Side-chain swaps in a nanobody against a YecR-like lipoprotein

Target, a YecR-like lipoprotein from Acetobacteraceae: MNYRFLSLGLFLLSSCSVDITPKAVGGSKSDGTVTLGYEYGQFDRPNVDMAAAQASAERRCIAWGYKHAEPFDAADNVCEQRNLYGTCTHTRVNIRYQCVN

Starting nanobody (VHH), numbered sequentially along the chain: QVQLVETGGGLVQAGGSLRLSCAASGNTDSIVSMGWYRQAPGKQRELVAAIWRNGNAEYADSVQGRFTISRDNAKNAVYLQMNSLTPEDTAVYFCNAKMRASPDSYKYIRYWGQGTQVTVSS

The predicted pose of the binder on its target:
């Protein structure tokens, strides 16, 4: 038995690429903030459509009477689940935007 | 064009405080937010705090509750009050202004100051 098939099997277990479009999960018209969100697991490599996220936030800001949406720079990642070793197995990401004129 | 001038850096002992200032000049009407980033040796530049014209502010988790960003719209200036400093806060602190690239774009351009060194000794 040669070992070439064993090497291929190990290579496929590391991670999976997933395409994600963030969805609206909150916001405040009075503060002019829009929050989009998505989730991924520890074996995912998220490929996030940031252009779609920006467009979604822009539409909400315009509907409220602002002109544009600007993303917050601060990261907003929350670990939703950990394994017995403390490793995060499920992550929620919030993408916040400030509506501006 | 916008120019940013930082002041207030220096050496302080752990538990101490510093106040950073950044004055903007030039085409300041196009600025949508101003803020502070920092870079420690061997690390990537990271957000510290930012503030929009309406006064809404954001903070990195590591400085929440210890640092306060504020702005004076009449002077086109932002300030960072840094309290309860620890050696992990040692870095070069950069002022940043974010401007829309054009009236019809959601993309932005960033202008940066020269940076000011903050060193927190134990």
């Amino acid at each position: 038995m040669n070992y070439r098939f064993l090497s291929l099997g190990l290579f496929l277990l590391s991670s999976c690429s997933v395409d994600i479009t963030p969805k609206a999960v909150g916001g405040s018209k009075s503060d002019g903030t829009v929050t989009l969100g998505y989730e991924y697991g520890q074996f995912d490599r998220p490929n996030v459509d940031m252009a779609a996220a920006q467009a979604s936030a822009e539409r909400r800001c315009i509907a409220w009477g602002y002109k544009h949406a600007e993303p917050f720079d601060a990261a907003d990642n929350v670990c939703e689940q950990r394994n017995l070793y403390g490793t995060c197995t499920h992550t929620r990401v919030n993408i916040r935007y400030q509506c501006v004129n | 064009q916008v120019q940013l001038v930082e002041t207030g850096g220096g050496l302080v002992q752990a538990g101490g405080s510093l106040r950073l200032s950044c004055a903007a000049s030039g085409n300041t009407d196009s600025i949508v937010s101003m803020g502070w980033y920092r870079q420690a040796p061997g690390k990537q530049r990271e957000l510290v705090a930012a503030i929009w014209r309406n006064g809404n502010a954001e903070y990195a988790d590591s400085v929440q509750g210890r640092f306060t960003i504020s702005r004076d719209n009449a002077k086109n200036a932002v300030y960072l009050q840094m309290n309860s400093l620890t050696p992990e806060d040692t870095a070069v602190y950069f002022c940043n202004a974010k401007m829309r690239a054009s009236p019809d774009s959601y993309k932005y351009i960033r202008y940066w100051g020269q940076g000011t060194q903050v060193t927190v000794s134990s």

All structures and binding effects below were computed, and none was measured.

1. The first candidate carried N54D, N56G, K98S and D104K. With these swaps installed, it was predicted to be an inferior binder to the starting design, which served as the reference. Binder K98 in CDR3 had formed a salt bridge with target D73 and a hydrogen bond to the backbone of target P71, while N56 in CDR2 had hydrogen-bonded to target Q98. Binder N54 and D104 had only grazed the surface. The candidate could not be placed reliably on the target. Losing those polar bonds was a plausible cause, though no swap was isolated.

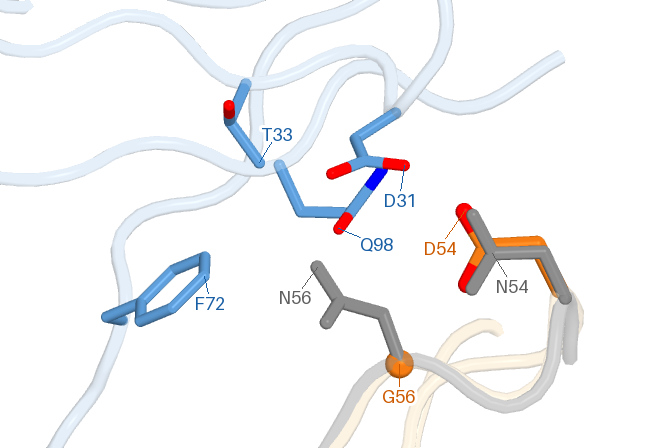
N56G and N54D laid onto the reference pose near target D31 and Q98, with old side chains gray, new ones orange and target residues blue. Dashes in these pictures mark polar contacts in a single prediction; the text goes by what most predictions agree on, which may be fewer bonds.

2. The E58Y, K98L, Y106I and Y108L variant was computed to be a weaker binder than the reference. Binder E58 in CDR2 had rested against target F72, D73 and A74, hydrogen-bonding to the backbone of the last two. In CDR3, Y106 had lain against target Q54, and Y108 against target E70 and P71. No dependable pose emerged. Leucine could not reproduce the salt bridge of binder K98, so trading charged groups for greasier ones may have suited this polar patch poorly.

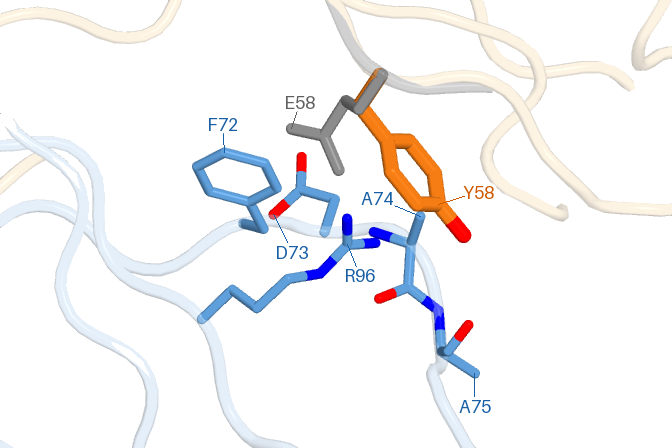
E58Y overlaid on the reference pose beside target F72, D73 and A74.

3. Predicted annotation for W52F, E58Y, Y106P and Y108W: affinity-reducing. Binder W52 in CDR2 had leaned on target F72 and Q98. This candidate kept binder K98 yet still lacked a credible binding mode, so preserving that lysine was not enough. With both CDR2 and CDR3 altered, the loss could not be assigned to any one swap.

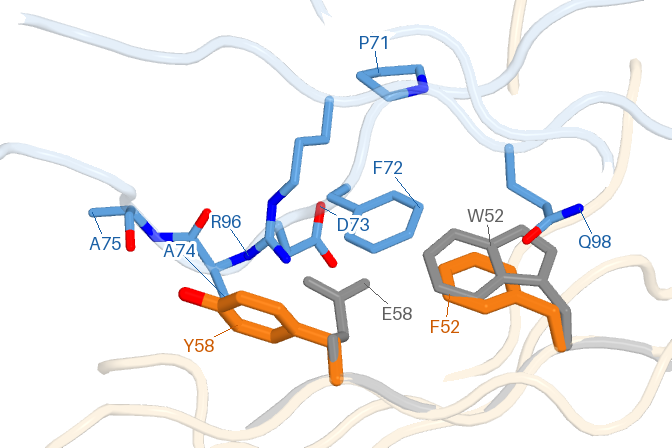
W52F and E58Y overlaid on the reference pose near target F72, D73, A74 and Q98.

4. With Y106W installed, the nanobody was predicted to be an equivalent binder. The tryptophan lay against helical target Q54 just as the tyrosine had, and binder N56 gained packing against target Q98. The larger ring found no new partner, which suggested that extra aromatic surface here offered little. The swap was not kept.

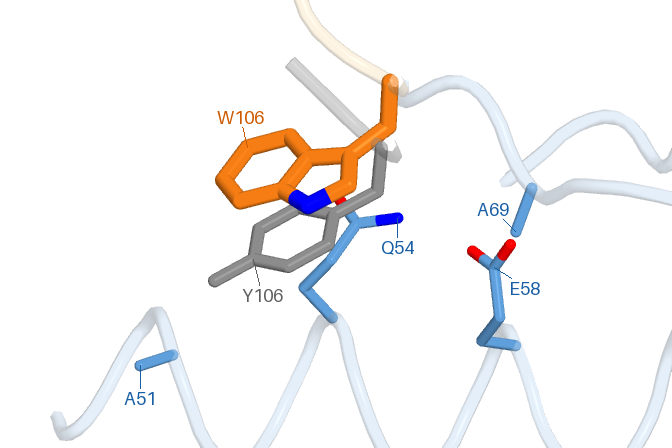
Y106W beside target A51, Q54, E58 and A69.

5. The N54T, E58K, S105N and Y108D variant was modelled as a weaker binder than the reference. Binder N54 and S105 had been marginal to the interface. E58K reversed the charge of a group that bonded to the target backbone, and Y108D put an acid where the tyrosine had met acidic target E70. Either could have been unfavorable, but there was no trustworthy pose in which to check.

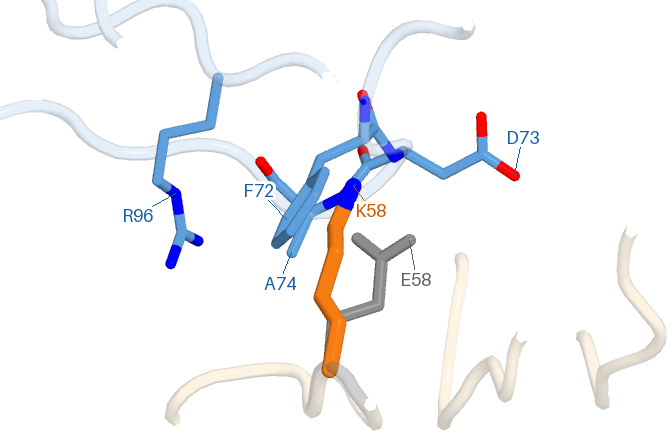
E58K overlaid on the reference pose near target F72, D73, A74 and R96.

6. Predicted annotation for Y108T: strongly affinity-enhancing. The binder's tyrosine had touched target E70 and P71, whereas threonine touched only E70. The contacts alone did not explain so large a gain. Possibly a compact, uncharged side chain with a hydroxyl let CDR3 settle more comfortably against this target strand. The candidate became the reference.

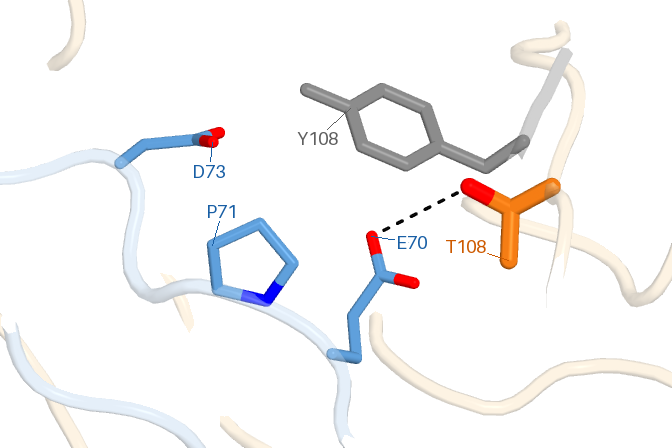
Y108T beside target E70, P71 and D73.

7. With W52Y installed, the nanobody was expected to bind about as well as the new reference. There, binder W52 reached target E70, P71, F72 and Q98, and tyrosine retained all but P71. Binder V32 in CDR1 picked up target V100, and the close approach of like charges between binder E58 and target D73 disappeared. A smaller aromatic ring appeared adequate at position 52, but the swap was not carried forward.

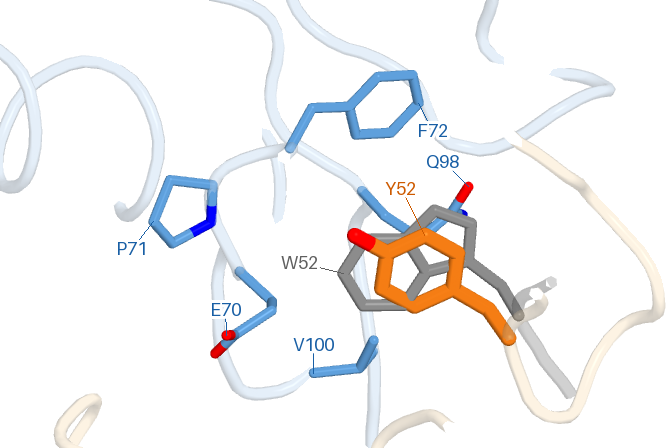
W52Y among target E70, P71, F72, Q98 and V100.

8. The W52F, N56R, Y59D and Y106L variant was predicted to be a stronger binder than the reference. Binder R56 kept the asparagine's hydrogen bonds to target Q98 and the backbone of target D31. It added a salt bridge to D31 and packing against target D31, T33 and F72, as suits a long cationic side chain near an acidic loop. Binder F52 held target E70, F72 and Q98 but released P71. Like the tyrosines they replaced, binder D59 only brushed target A74 and binder L106 lay against target E58. Elsewhere, binder V32 gained target V100, binder N54 lost a hydrogen bond to the target D31 backbone, and binder E58 lost its packing against target A74. The arginine offered the most visible explanation, but was not tested alone. All four swaps entered the reference.

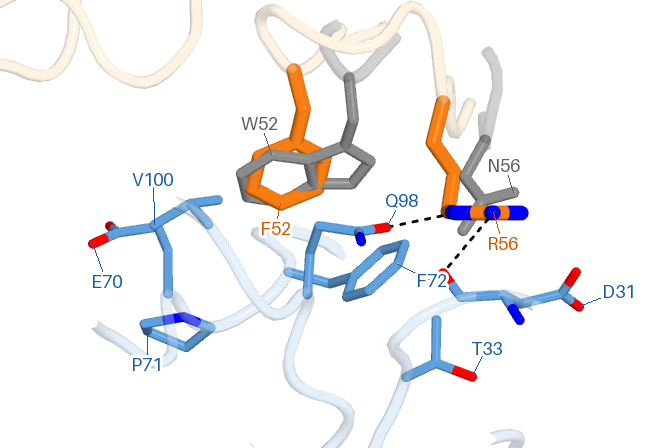
W52F and N56R near target D31, T33, E70, F72 and Q98.

9. Predicted annotation for R100S: strongly affinity-reducing. Binder R100 in CDR3 had rested against target H68, and with serine the nanobody no longer had a well-defined placement. This single swap showed that the arginine mattered more than its modest contact implied. Serine probably lacked the reach, and the lost positive charge may also have counted near an acidic surface.

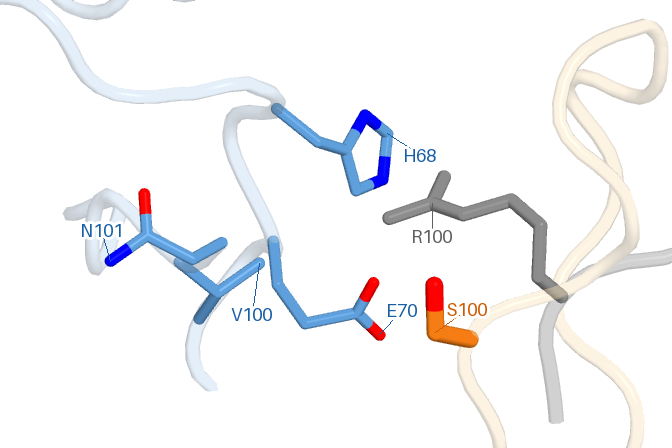
R100S near target H68, E70, V100 and N101.

10. With F52N, N54M, R56S and T108Q installed, the nanobody was computed to be a far inferior binder. The swaps removed the binder's ring against target F72 and its salt bridge to target D31. They also replaced binder T108, which by now hydrogen-bonded to target E70, and the peripheral binder N54. No reliable complex was obtained, perhaps because several supports went at once.

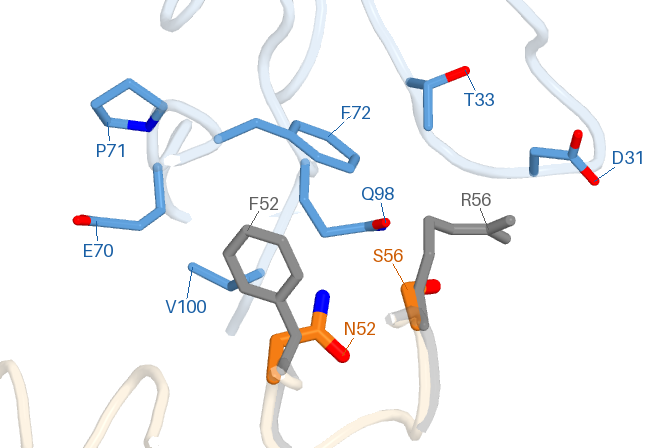
R56S and F52N overlaid on the reference pose near target D31, T33, F72 and Q98.

11. The L106P variant was predicted to be a stronger binder than the reference. Binder L106 had pressed against helical target E58, while proline only skimmed target Q54, E58 and H68. Added contact therefore did not account for the gain. Proline restricts the backbone and may have favored a CDR3 shape suited to binding. It had also appeared in candidate 3, where the other swaps or the different background may have masked any benefit. P106 was carried forward.

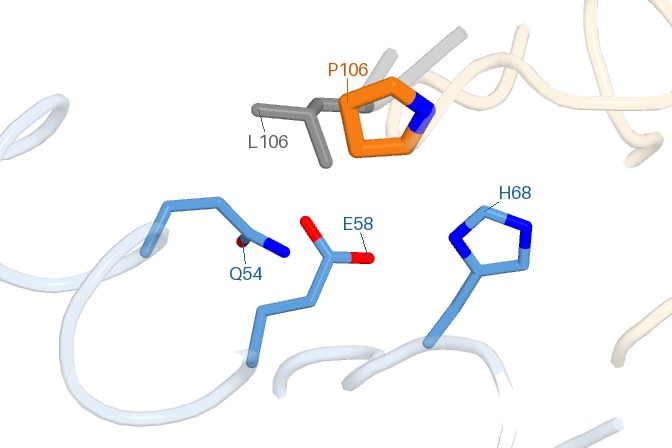
L106P beside target Q54, E58 and H68.

12. Predicted annotation for R56N, E58Y, P106F and T108R: strongly affinity-reducing. Binder N56 held target Q98 but gave up D31, T33 and F72. Binder Y58 kept target F72 and the bond to the D73 backbone, but lost the bond to A74. Binder F106 gained packing against target Q54 and E58, and binder R108 exchanged threonine's hydrogen bond and packing for a salt bridge with target E70. Binder V32 and L47 also lost target V100 and A74, respectively. The new contacts apparently fell well short of offsetting the losses.

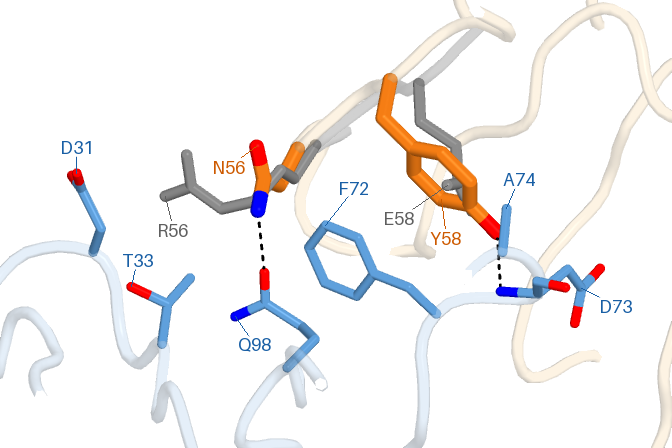
R56N and E58Y near target D31, T33, F72, D73, A74 and Q98.

13. With R56N, E58Y, D59Y and T108R installed, the nanobody was modelled as a far inferior binder. No convincing pose was found, even though binder P106 was retained. Binder D59 had made no lasting target contact, so suspicion fell on the three swaps shared with candidate 12, which altered the partners of target D31, the D73–A74 backbone and E70.

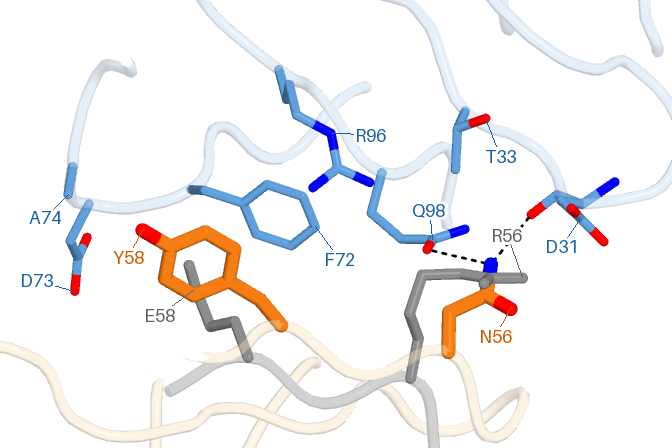
R56N and E58Y shown with target D31, F72, D73, A74, R96 and Q98.

14. The F52G variant was predicted to be a much weaker binder than the reference. Glycine removed the ring that had lain against target E70, F72 and Q98, and the binding mode became uncertain. The swap probably left a gap against the target's strands and may also have loosened CDR2.

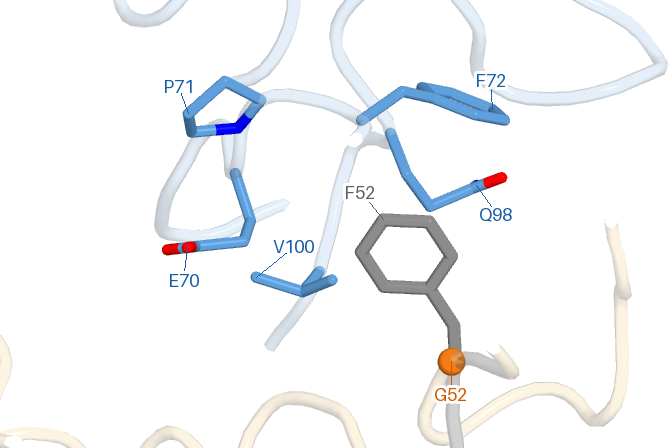
F52G overlaid on the reference pose among target E70, F72 and Q98.

15. Predicted annotation for F52S: strongly affinity-reducing. Serine likewise yielded no settled pose, so glycine's flexibility was unlikely to be the whole explanation. Tryptophan, tyrosine and phenylalanine had all been accommodated at binder position 52, suggesting that the surface around target F72 and Q98 needed a broad, flat side chain.

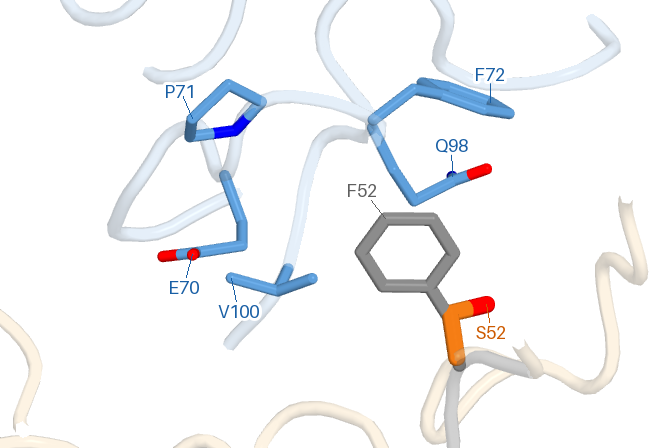
F52S overlaid on the reference pose among target E70, F72 and Q98.

16. With K98Q, R100K, P106I and R110Q installed, the nanobody was expected to be a far inferior binder. In the reference, binder K98 formed salt bridges with target E70 and D73, and binder R110 also paired with D73. Neutral glutamines could not supply that charge complementarity. The candidate had no reliable placement, and the shorter side chain at binder position 100 or the loss of proline may have contributed too.

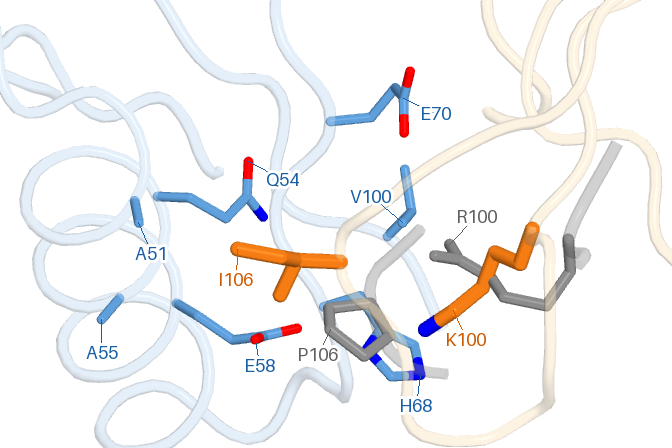
P106I and R100K overlaid on the reference pose near target Q54, E58, H68 and E70.

17. The R56N, E58Y, K107E and T108R variant was computed to be a much weaker binder than the reference. The pose shifted, and binder R100 came away from target H68. Binder N56 kept only its bond to target Q98, and binder Y58 again missed the target A74 backbone. Binder R108 formed a salt bridge with target E70 and a hydrogen bond to the target A69 backbone, while binder position 107 had no persistent contact before or after. Once more, a new salt bridge did not rescue this combination.

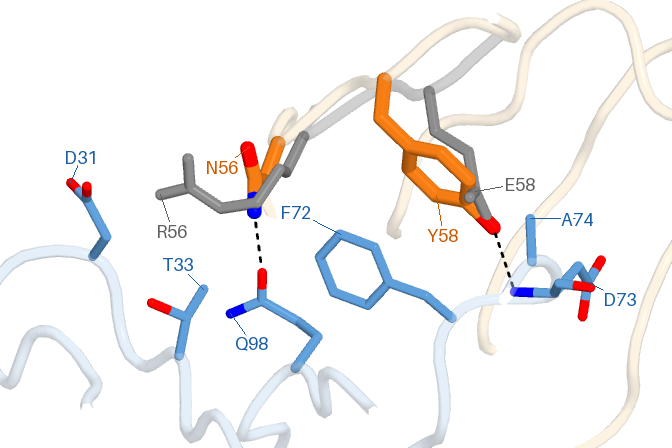
R56N and E58Y beside target D31, T33, F72, D73, A74 and Q98.

18. Predicted annotation for E58D: affinity-neutral. Binder D58 preserved the packing against target F72 and D73 and the hydrogen bonds to the D73 and A74 backbone, while remaining near the like charge of D73. A carboxylate of either length seemed able to engage this loop. The reference was unchanged.

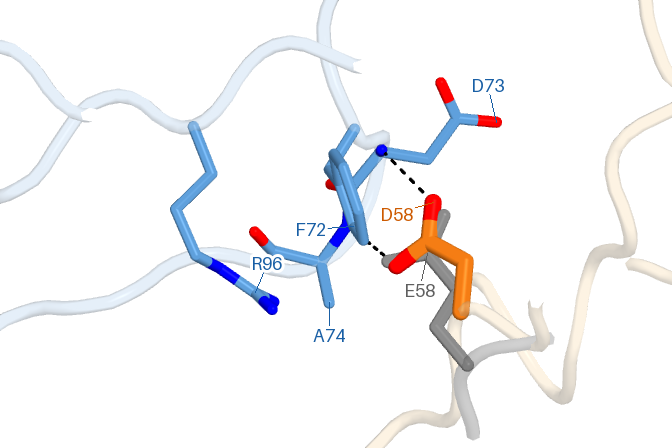
E58D beside target F72, D73, A74 and R96.

The best design overall was candidate 11, which differed from the start by W52F, N56R, Y59D, Y106P and Y108T. It was predicted to bind far better than the starting nanobody, and its interface was modelled with confidence.

Final sequence: QVQLVETGGGLVQAGGSLRLSCAASGNTDSIVSMGWYRQAPGKQRELVAAIFRNGRAEDADSVQGRFTISRDNAKNAVYLQMNSLTPEDTAVYFCNAKMRASPDSPKTIRYWGQGTQVTVSS

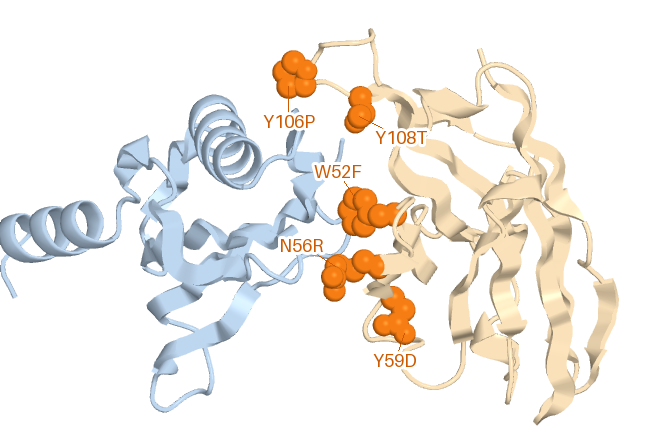
The whole final complex, with the target pale blue, the binder pale orange and the side chains that differ from the start as orange spheres.

The predictions favored a binder that covered the area around target F72 and met the surrounding acids with positive charge. In CDR2, that meant an aromatic ring at 52 and an acid at 58 for the target D73–A74 backbone. It also meant arginine at 56 for target D31, although its benefit was seen only alongside other swaps. In CDR3, K98 and R110 paired with target D73, K98 also with target E70, and R100 lay against target H68. Single swaps supported compact threonine at binder 108, beside target E70, and proline at binder 106. Binder V32 against target V100, framework Y37 against target D73 and framework L47 against target D73 and A74 completed the interface but were never varied.

The clearest things to avoid in the binder were glycine or serine at 52 and serine at 100. Combinations that neutralized K98, put tyrosine or lysine at 58, or replaced R56 and T108 together were also predicted to bind more weakly, though their individual costs remained unresolved.